Antibody Fv substitutions against a Caldalkalibacillus TrmB-domain protein

Target, a transcription regulator TrmB N-terminal domain-containing protein from Caldalkalibacillus: MPCTQPESFLSSTEIRFYLQALLDQPLTETELSKQVQHPLFKVRSTVRELARLGYVQQEEHVSLTEKGLTYLRGAQETQDT

Starting Fv, heavy and light variable domains: VH: EVQLVQSGAEVKKPGASVKVSCKASGYIFTIYSMHWVRQAPGQGLEWMGRISTNTGSTNYAQKFQGRVTMTRDTSISTAYMELSRLRSDDTAVYYCARSFLDYWGQGTLVTVSS VL: QSVLTQPPSVSEAPRQRVTISCSGSSSNSGPIRFHWYQQLPGKAPKLLIYYNFFRHAGVSDRFSGSKSGTSASLAISGLQSEDEADYYCAALDSRLRERVFGGGTKLTVL

Predicted structure:
Amino acid sequence: MPCTQPESFLSSTEIRFYLQALLDQPLTETELSKQVQHPLFKVRSTVRELARLGYVQQEEHVSLTEKGLTYLRGAQETQDT
Amino acid sequence: EVQLVQSGAEVKKPGASVKVSCKASGYIFTIYSMHWVRQAPGQGLEWMGRISTNTGSTNYAQKFQGRVTMTRDTSISTAYMELSRLRSDDTAVYYCARSFLDYWGQGTLVTVSS
Amino acid sequence: QSVLTQPPSVSEAPRQRVTISCSGSSSNSGPIRFHWYQQLPGKAPKLLIYYNFFRHAGVSDRFSGSKSGTSASLAISGLQSEDEADYYCAALDSRLRERVFGGGTKLTVL
């Protein structure tokens, strides 16, 4: 019954890549850009999409939501099996 | 197979500095930050700071700001923590721990005695 | 500064269940993601629970975490003698971006 999120331009690999980078602590977009080695304009676009999907929230720093952490952990369990 | 191996115990006099190393193996060093946590004898855990092993950027606990320096050498997968102007209440076991503290080194005892 | 308060000790009989509390106190937005560590005597800490309730790899399902507001609890069911250890909660102080540990709880299995 529950629908998946609307389609996104982000692959599951790219989603996990960004969420993993936020696992240790919240980051500003500039810090995240350095961490994932992507240009800032791409990071801003990606963060906006991750927020639309409900995986992150942003005030001063981008941080994981519980939904984002659950997504990341679900992917981890699949890889570990 | 993830291992964090720390340098050996040290005895220092007040006013000196100590530099503890933490060599990582079993994973790609630059993917995970390194944290430093200490524990005085019979006491609890105290977070000191972290370093991004990828970028070298650091976040230090306020208590240690100005006395602690964290560095890394990616060519040998090793993180370092240096604490300066030592005093007797810096006597502790110093641990390195990988991102969100999931794997820990064995600890390094630093004794500061007059 | 954020402070995480734990009882200094708890004890319970083998096979029983115990809970260890962790109460947050903060002058800004409080910690919302708690981690739990077990430290056996003479050993480095070991991650048990991260982000409130996820078990780390290899951790028995006898360990569980929960959270309510700025407080968290670690529950250990089916207590065994090897569970005797110190237990620490931890959180990120989001304003300072510092990790904060609770004072630790010594668990004795009687």

Residues marked heavy or light belong to the antibody, and all others to the target. Numbering is sequential along each chain. All structures and binding outcomes here are computed predictions, and none has been measured.

The site comprises the D24 to L27 loop and nearby helices. In the starting model, D24 forms hydrogen bonds with heavy S33, heavy H35 and the backbone of heavy F100, and salt bridges with heavy R50 and light R99. On one side, heavy CDR2 meets Q35 and light R97 pairs with E31. On the other, light CDR2 lies along the helix bearing E66, L69 and R73. Each mutant is compared with the parent, meaning the best design so far.

Mutant 1. Light F53N+R55E+R97Y is predicted to bind far more weakly, and the parent is kept. In the parent, light F53 rests against E66, the light R55 backbone hydrogen-bonds to R73, and light R97 engages both E31 and the P26 backbone. The mutant cannot be placed reliably on the target. Losing the charge pair with E31 is a plausible cause, but the substitutions cannot be separated.

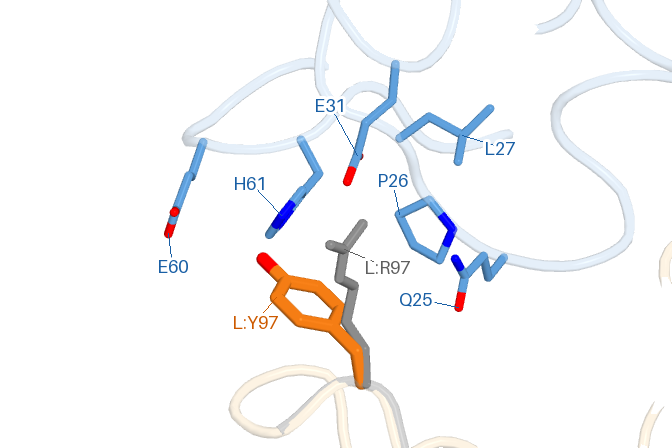
Light R97Y, overlaid on the parent's pose near P26, E31 and H61, with the old side chain gray, the new one orange and target residues blue. Throughout, dashed lines are the polar contacts of just the one model drawn; the discussion ignores those that don't recur across predictions.

Mutant 2. With heavy S52R, predicted binding is much weaker, so the substitution is dropped. The small CDR2 serine hydrogen-bonds to Q35, and there is no dependable pose to show what replaces that bond. The much longer arginine may be hard to accommodate among this parent's neighboring residues.

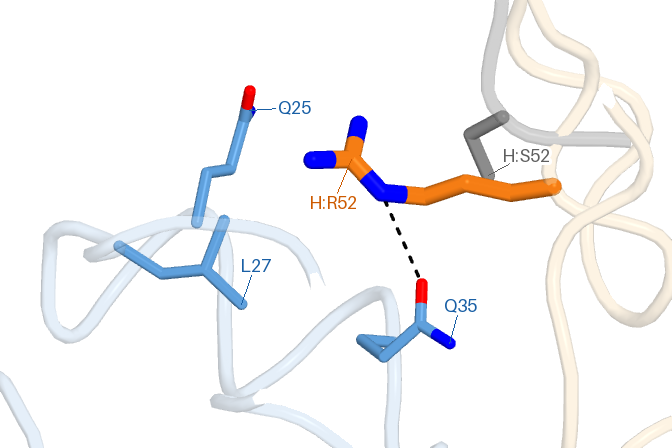
Heavy S52R beside target Q25, L27 and Q35.

Mutant 3. Light L92K is computed to be strongly unfavorable and is not kept. The CDR3 leucine makes a nonpolar contact with P26, while the mutant's binding geometry is uncertain. A charged lysine probably suits the proline ring poorly, especially in an antibody loop already rich in arginine.

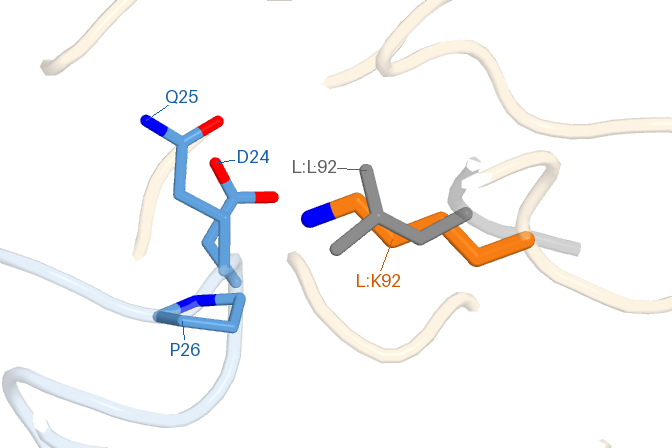
Light L92K beside target D24, Q25 and P26.

Mutant 4. For heavy H35Y + heavy S99H + light R33D, the modelled interface deteriorates sharply, and the parent stands. Heavy H35 and heavy S99 both sit against D24 in the parent, and light R33 hydrogen-bonds to the strand backbone at L64. No trustworthy pose emerges. Larger rings may crowd D24, though the light-chain charge reversal could also be responsible.

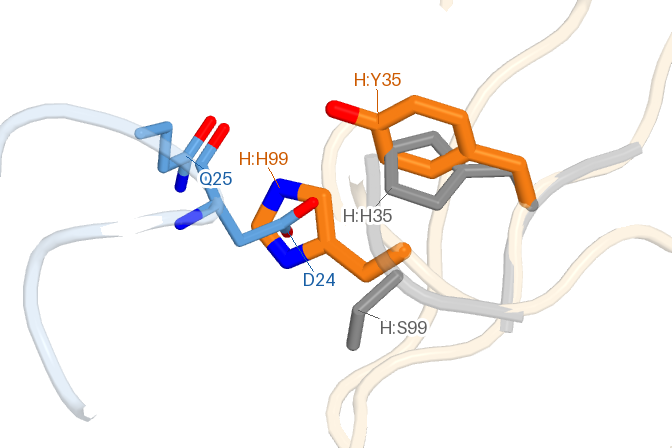
Heavy S99H and heavy H35Y, overlaid on the parent's pose near D24 and Q25.

Mutant 5. Light L92Y leaves predicted binding about the same and is not adopted. Tyrosine keeps the P26 contact and extends to Q25, while heavy S99 loses contact with D24 and the light R55 backbone loses its bond to R73. Taken with the lysine result, this suggests that the position tolerates bulk better than positive charge.

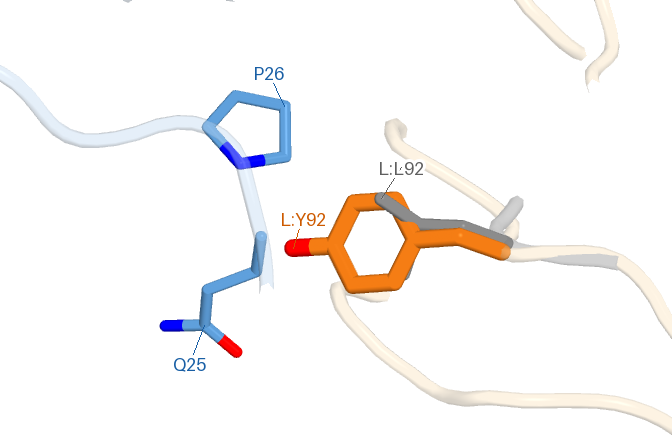
Light L92Y beside target Q25 and P26.

Mutant 6. The predicted effect of heavy I31H is essentially neutral, and the parent is retained. Neither residue contacts the target consistently, which fits the outcome. Hydrogen bonds to R73 from light Y50 and the light R55 backbone disappear at no evident cost, so they may contribute little.

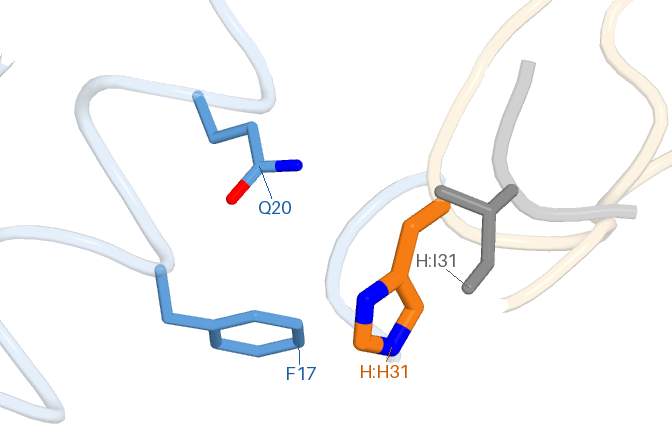
Heavy I31H with target F17 and Q20.

Mutant 7. Heavy F100V + light F54Y + light R97G is predicted to bind more weakly and is set aside. In the parent, heavy F100 covers L23, light F54 covers L69, and light R97 pairs with E31. The mutant's contacts cannot be read with confidence. Reduced hydrophobic coverage and the missing charge are both possible explanations.

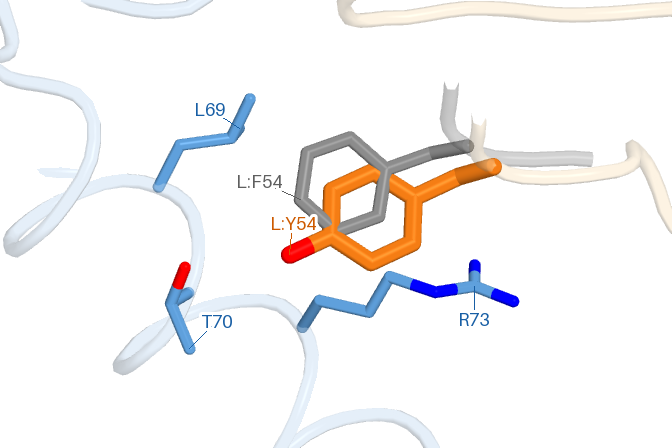
Light F54Y, overlaid on the parent's pose near L69, T70 and R73.

Mutant 8. Light R97N has a large negative predicted effect, so arginine stays. This isolates a position previously changed only in combinations. Although the new pose is uncertain, a short, neutral asparagine cannot reproduce the salt bridge to E31 and may not reach the P26 backbone.

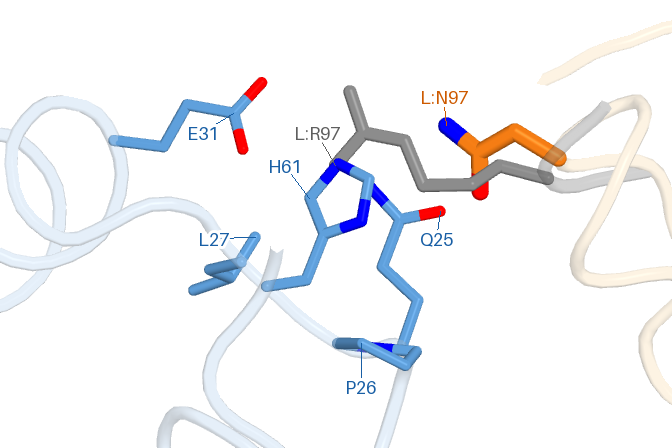
Light R97N, overlaid on the parent's pose near Q25, P26 and E31.

Mutant 9. With light R97S, predicted binding is weaker, and the parent is unchanged. Again the complex has no reliable geometry, so it is unclear why serine costs less than asparagine. Both results suggest that polarity alone cannot replace the reach and positive charge of arginine near E31.

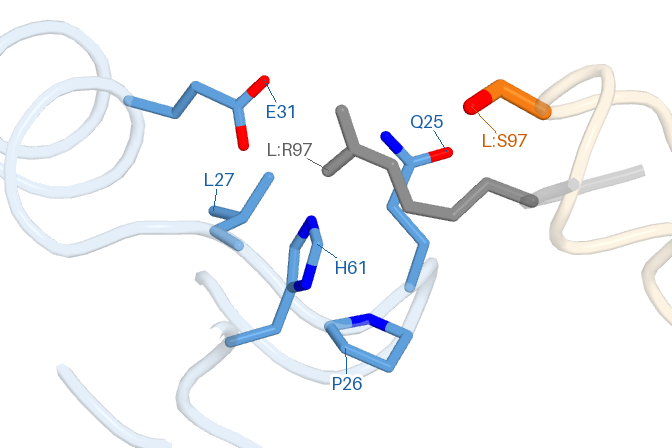
Light R97S with target P26, E31 and H61.

Mutant 10. Heavy S99N is predicted to bind more tightly and becomes the parent. The CDR3 serine lay against D24, whereas asparagine only grazes L23 and D24. The bond from light Y50 to R73 is also lost. These contacts do not explain the gain.

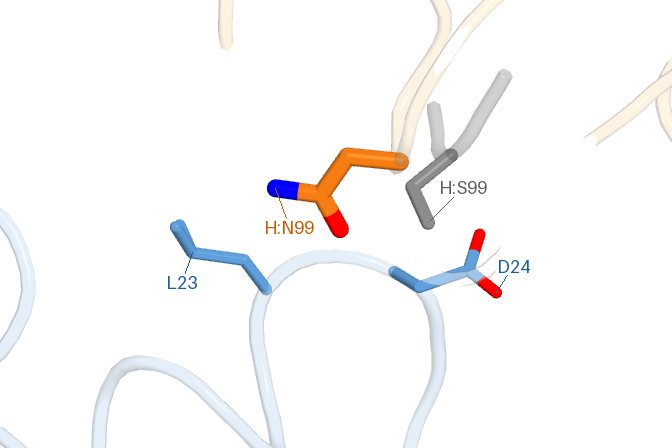
Heavy S99N beside target L23 and D24.

Mutant 11. Light Y51I is computed to be unfavorable and is discarded. In the current parent, this tyrosine lies against L23 and L69 and hydrogen-bonds to the L23 backbone. Isoleucine keeps only the L69 contact. Elsewhere, heavy N59 gains a bond to Q25, light R33 meets L69 and light K67 pairs with E66, while light F54 leaves L69 and light R55 loses its backbone bond to R73. The gains apparently do not make up for a ring that spans the leucines and also offers a hydroxyl.

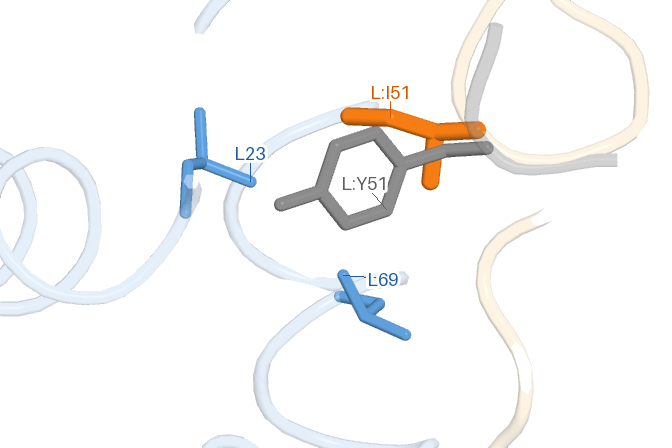
Light Y51I near L23 and L69, with the parent overlaid on the mutant's pose.

Mutant 12. With heavy N54V, the modelled interface improves, and the substitution is carried forward. Asparagine's hydrogen bond to the Q35 backbone gives way to valine packing against Q35 and Q37, and the light R55 backbone bond to R73 is lost. Valine may fit the methylene groups of these glutamines while costing less to remove from water than an amide does.

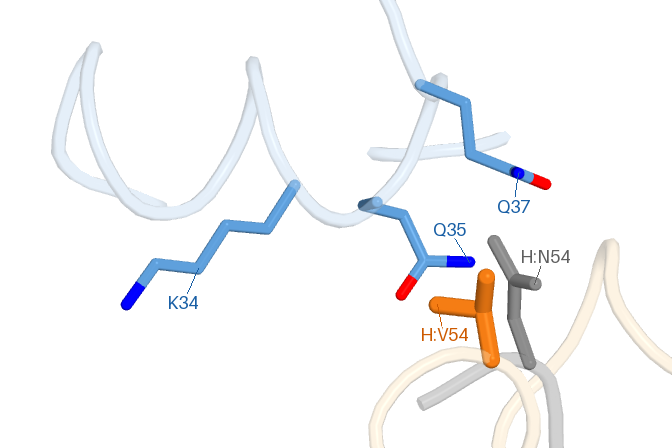
Heavy N54V beside target K34, Q35 and Q37.

Mutant 13. Heavy Y32Q + heavy V54H + light R97N is predicted to bind much more weakly, and the parent stays. Heavy position 32 gives up Q20 for a faint contact with Q35, heavy position 54 shifts from Q35 and Q37 to K34, and heavy R50 gains a bond to Q25. Light N97 also bonds to Q25, but arginine's E31 salt bridge and H61 hydrogen bond are gone. Given mutant 8, light R97N probably contributes, though the heavy substitutions may add to the loss.

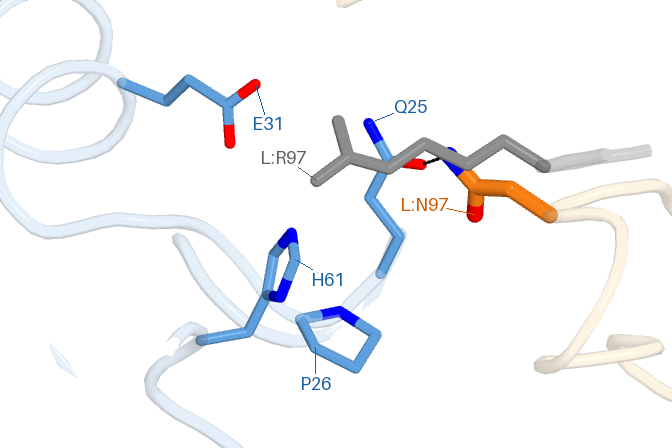
Light R97N with target Q25, P26, E31 and H61.

Mutant 14. The predicted effect of light R33L+F53S+F54L is negative, and none is kept. Light R33 only brushed L64 and L69, and its replacement makes no lasting contact. Light S53 loses E66, and light L54 keeps R73 but loses L69. Light R97 also trades its H61 bond for contact with Q25. Thinner coverage of the E66 to R73 helix is a likely cause, with no single substitution identifiable as responsible.

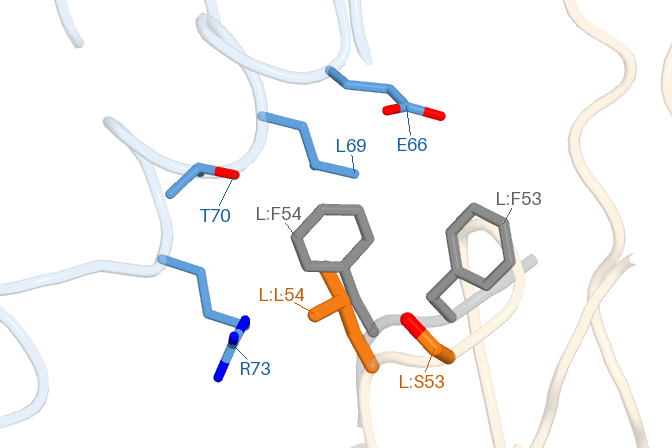
Light F54L and light F53S with target E66, L69, T70 and R73.

Mutant 15. For heavy S33I + light R55H + light L92Y, predicted binding is roughly unchanged, so the parent remains. Heavy I33 touches D24 but lacks serine's hydrogen bond. Light H55 removes a positive charge close to R73 and bonds to it through the backbone, while light Y92 adds a Q25 bond and contact with P26. Heavy R50, heavy S52 and the heavy F100 backbone gain bonds to Q25, Q35 and D24 respectively, and the heavy I31 backbone loses its bond to Q35. Gains and losses may cancel, and added hydrogen bonds evidently do not guarantee a better prediction.

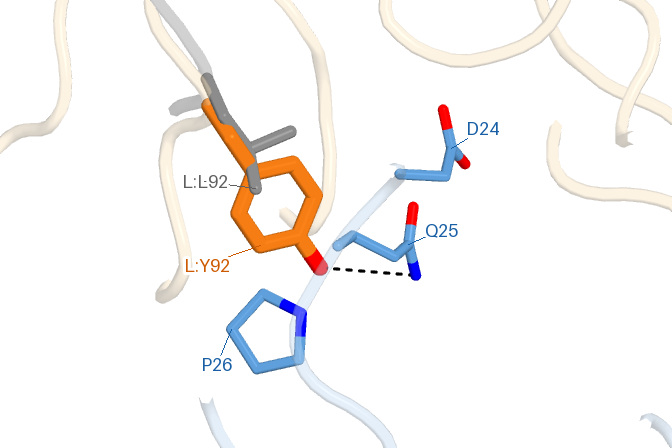
Light L92Y with target D24, Q25 and P26.

Mutant 16. Heavy Y32N + heavy S52R + light F53H is predicted to bind more tightly and becomes the parent. Heavy S52 had only a marginal contact with Q35, whereas arginine hydrogen-bonds to Q25 and forms a salt bridge with E31. Light H53 replaces packing against E66 with a hydrogen bond, a natural match for a carboxylate. Heavy N32 leaves Q20 and just reaches Q35. The heavy R50 salt bridge to D24 and the light R97 bond to H61 are lost. Heavy S52R alone was computed to be strongly unfavorable in mutant 2, so its effect seems to depend on its surroundings, perhaps including heavy V54. The gain belongs to the combination.

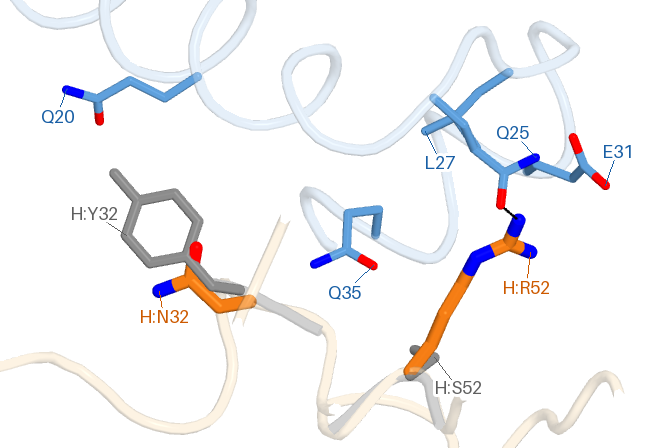
Heavy S52R and heavy Y32N with target Q20, Q25, E31 and Q35.

Mutant 16 is the best design overall, carrying heavy Y32N+S52R+N54V+S99N and light F53H. It is predicted to bind far more tightly than the starting Fv, and its interface is modelled with confidence.

Final Fv: VH: EVQLVQSGAEVKKPGASVKVSCKASGYIFTINSMHWVRQAPGQGLEWMGRIRTVTGSTNYAQKFQGRVTMTRDTSISTAYMELSRLRSDDTAVYYCARNFLDYWGQGTLVTVSS VL: QSVLTQPPSVSEAPRQRVTISCSGSSSNSGPIRFHWYQQLPGKAPKLLIYYNHFRHAGVSDRFSGSKSGTSASLAISGLQSEDEADYYCAALDSRLRERVFGGGTKLTVL

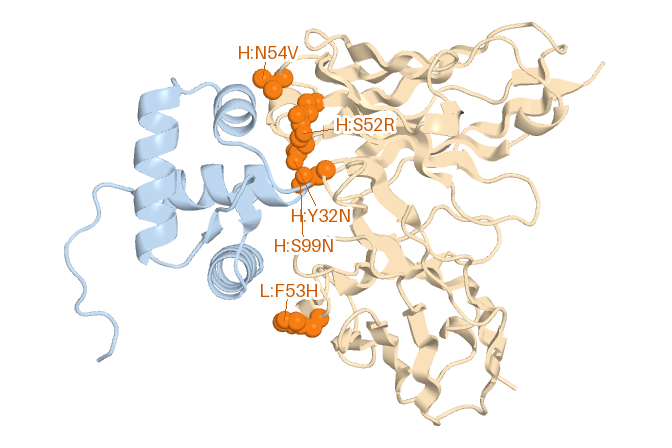
The final complex, with the target pale blue, the binder pale orange and side chains that differ from the start as orange spheres.

The predictions favor a binder that surrounds D24 with polar partners: hydrogen bonds from heavy S33 and heavy H35, and a salt bridge from light R99. At E31 they favor long, positive side chains. Light R97 is the best supported, since every mutant replacing it is predicted to bind more weakly, while heavy R52 is accommodated only in the later combination. Asparagine is preferred to serine at heavy 99, for reasons the contacts leave open.

Over L23 and L69, the models favor aromatic residues: heavy F100, light Y51 and light F54, of which only light Y51 is tested alone. Around the edges, they favor valine at heavy 54 against Q35 and Q37, accept leucine or tyrosine at light 92, and accommodate a hydrogen-bonding histidine at light 53 facing E66. They argue against lysine at light 92, neutral replacements for light R97, and stripping the rings from light CDR2. Enlarging heavy 35 and heavy 99 to tyrosine and histidine while reversing the charge at light 33 is also disfavored, though only as a set.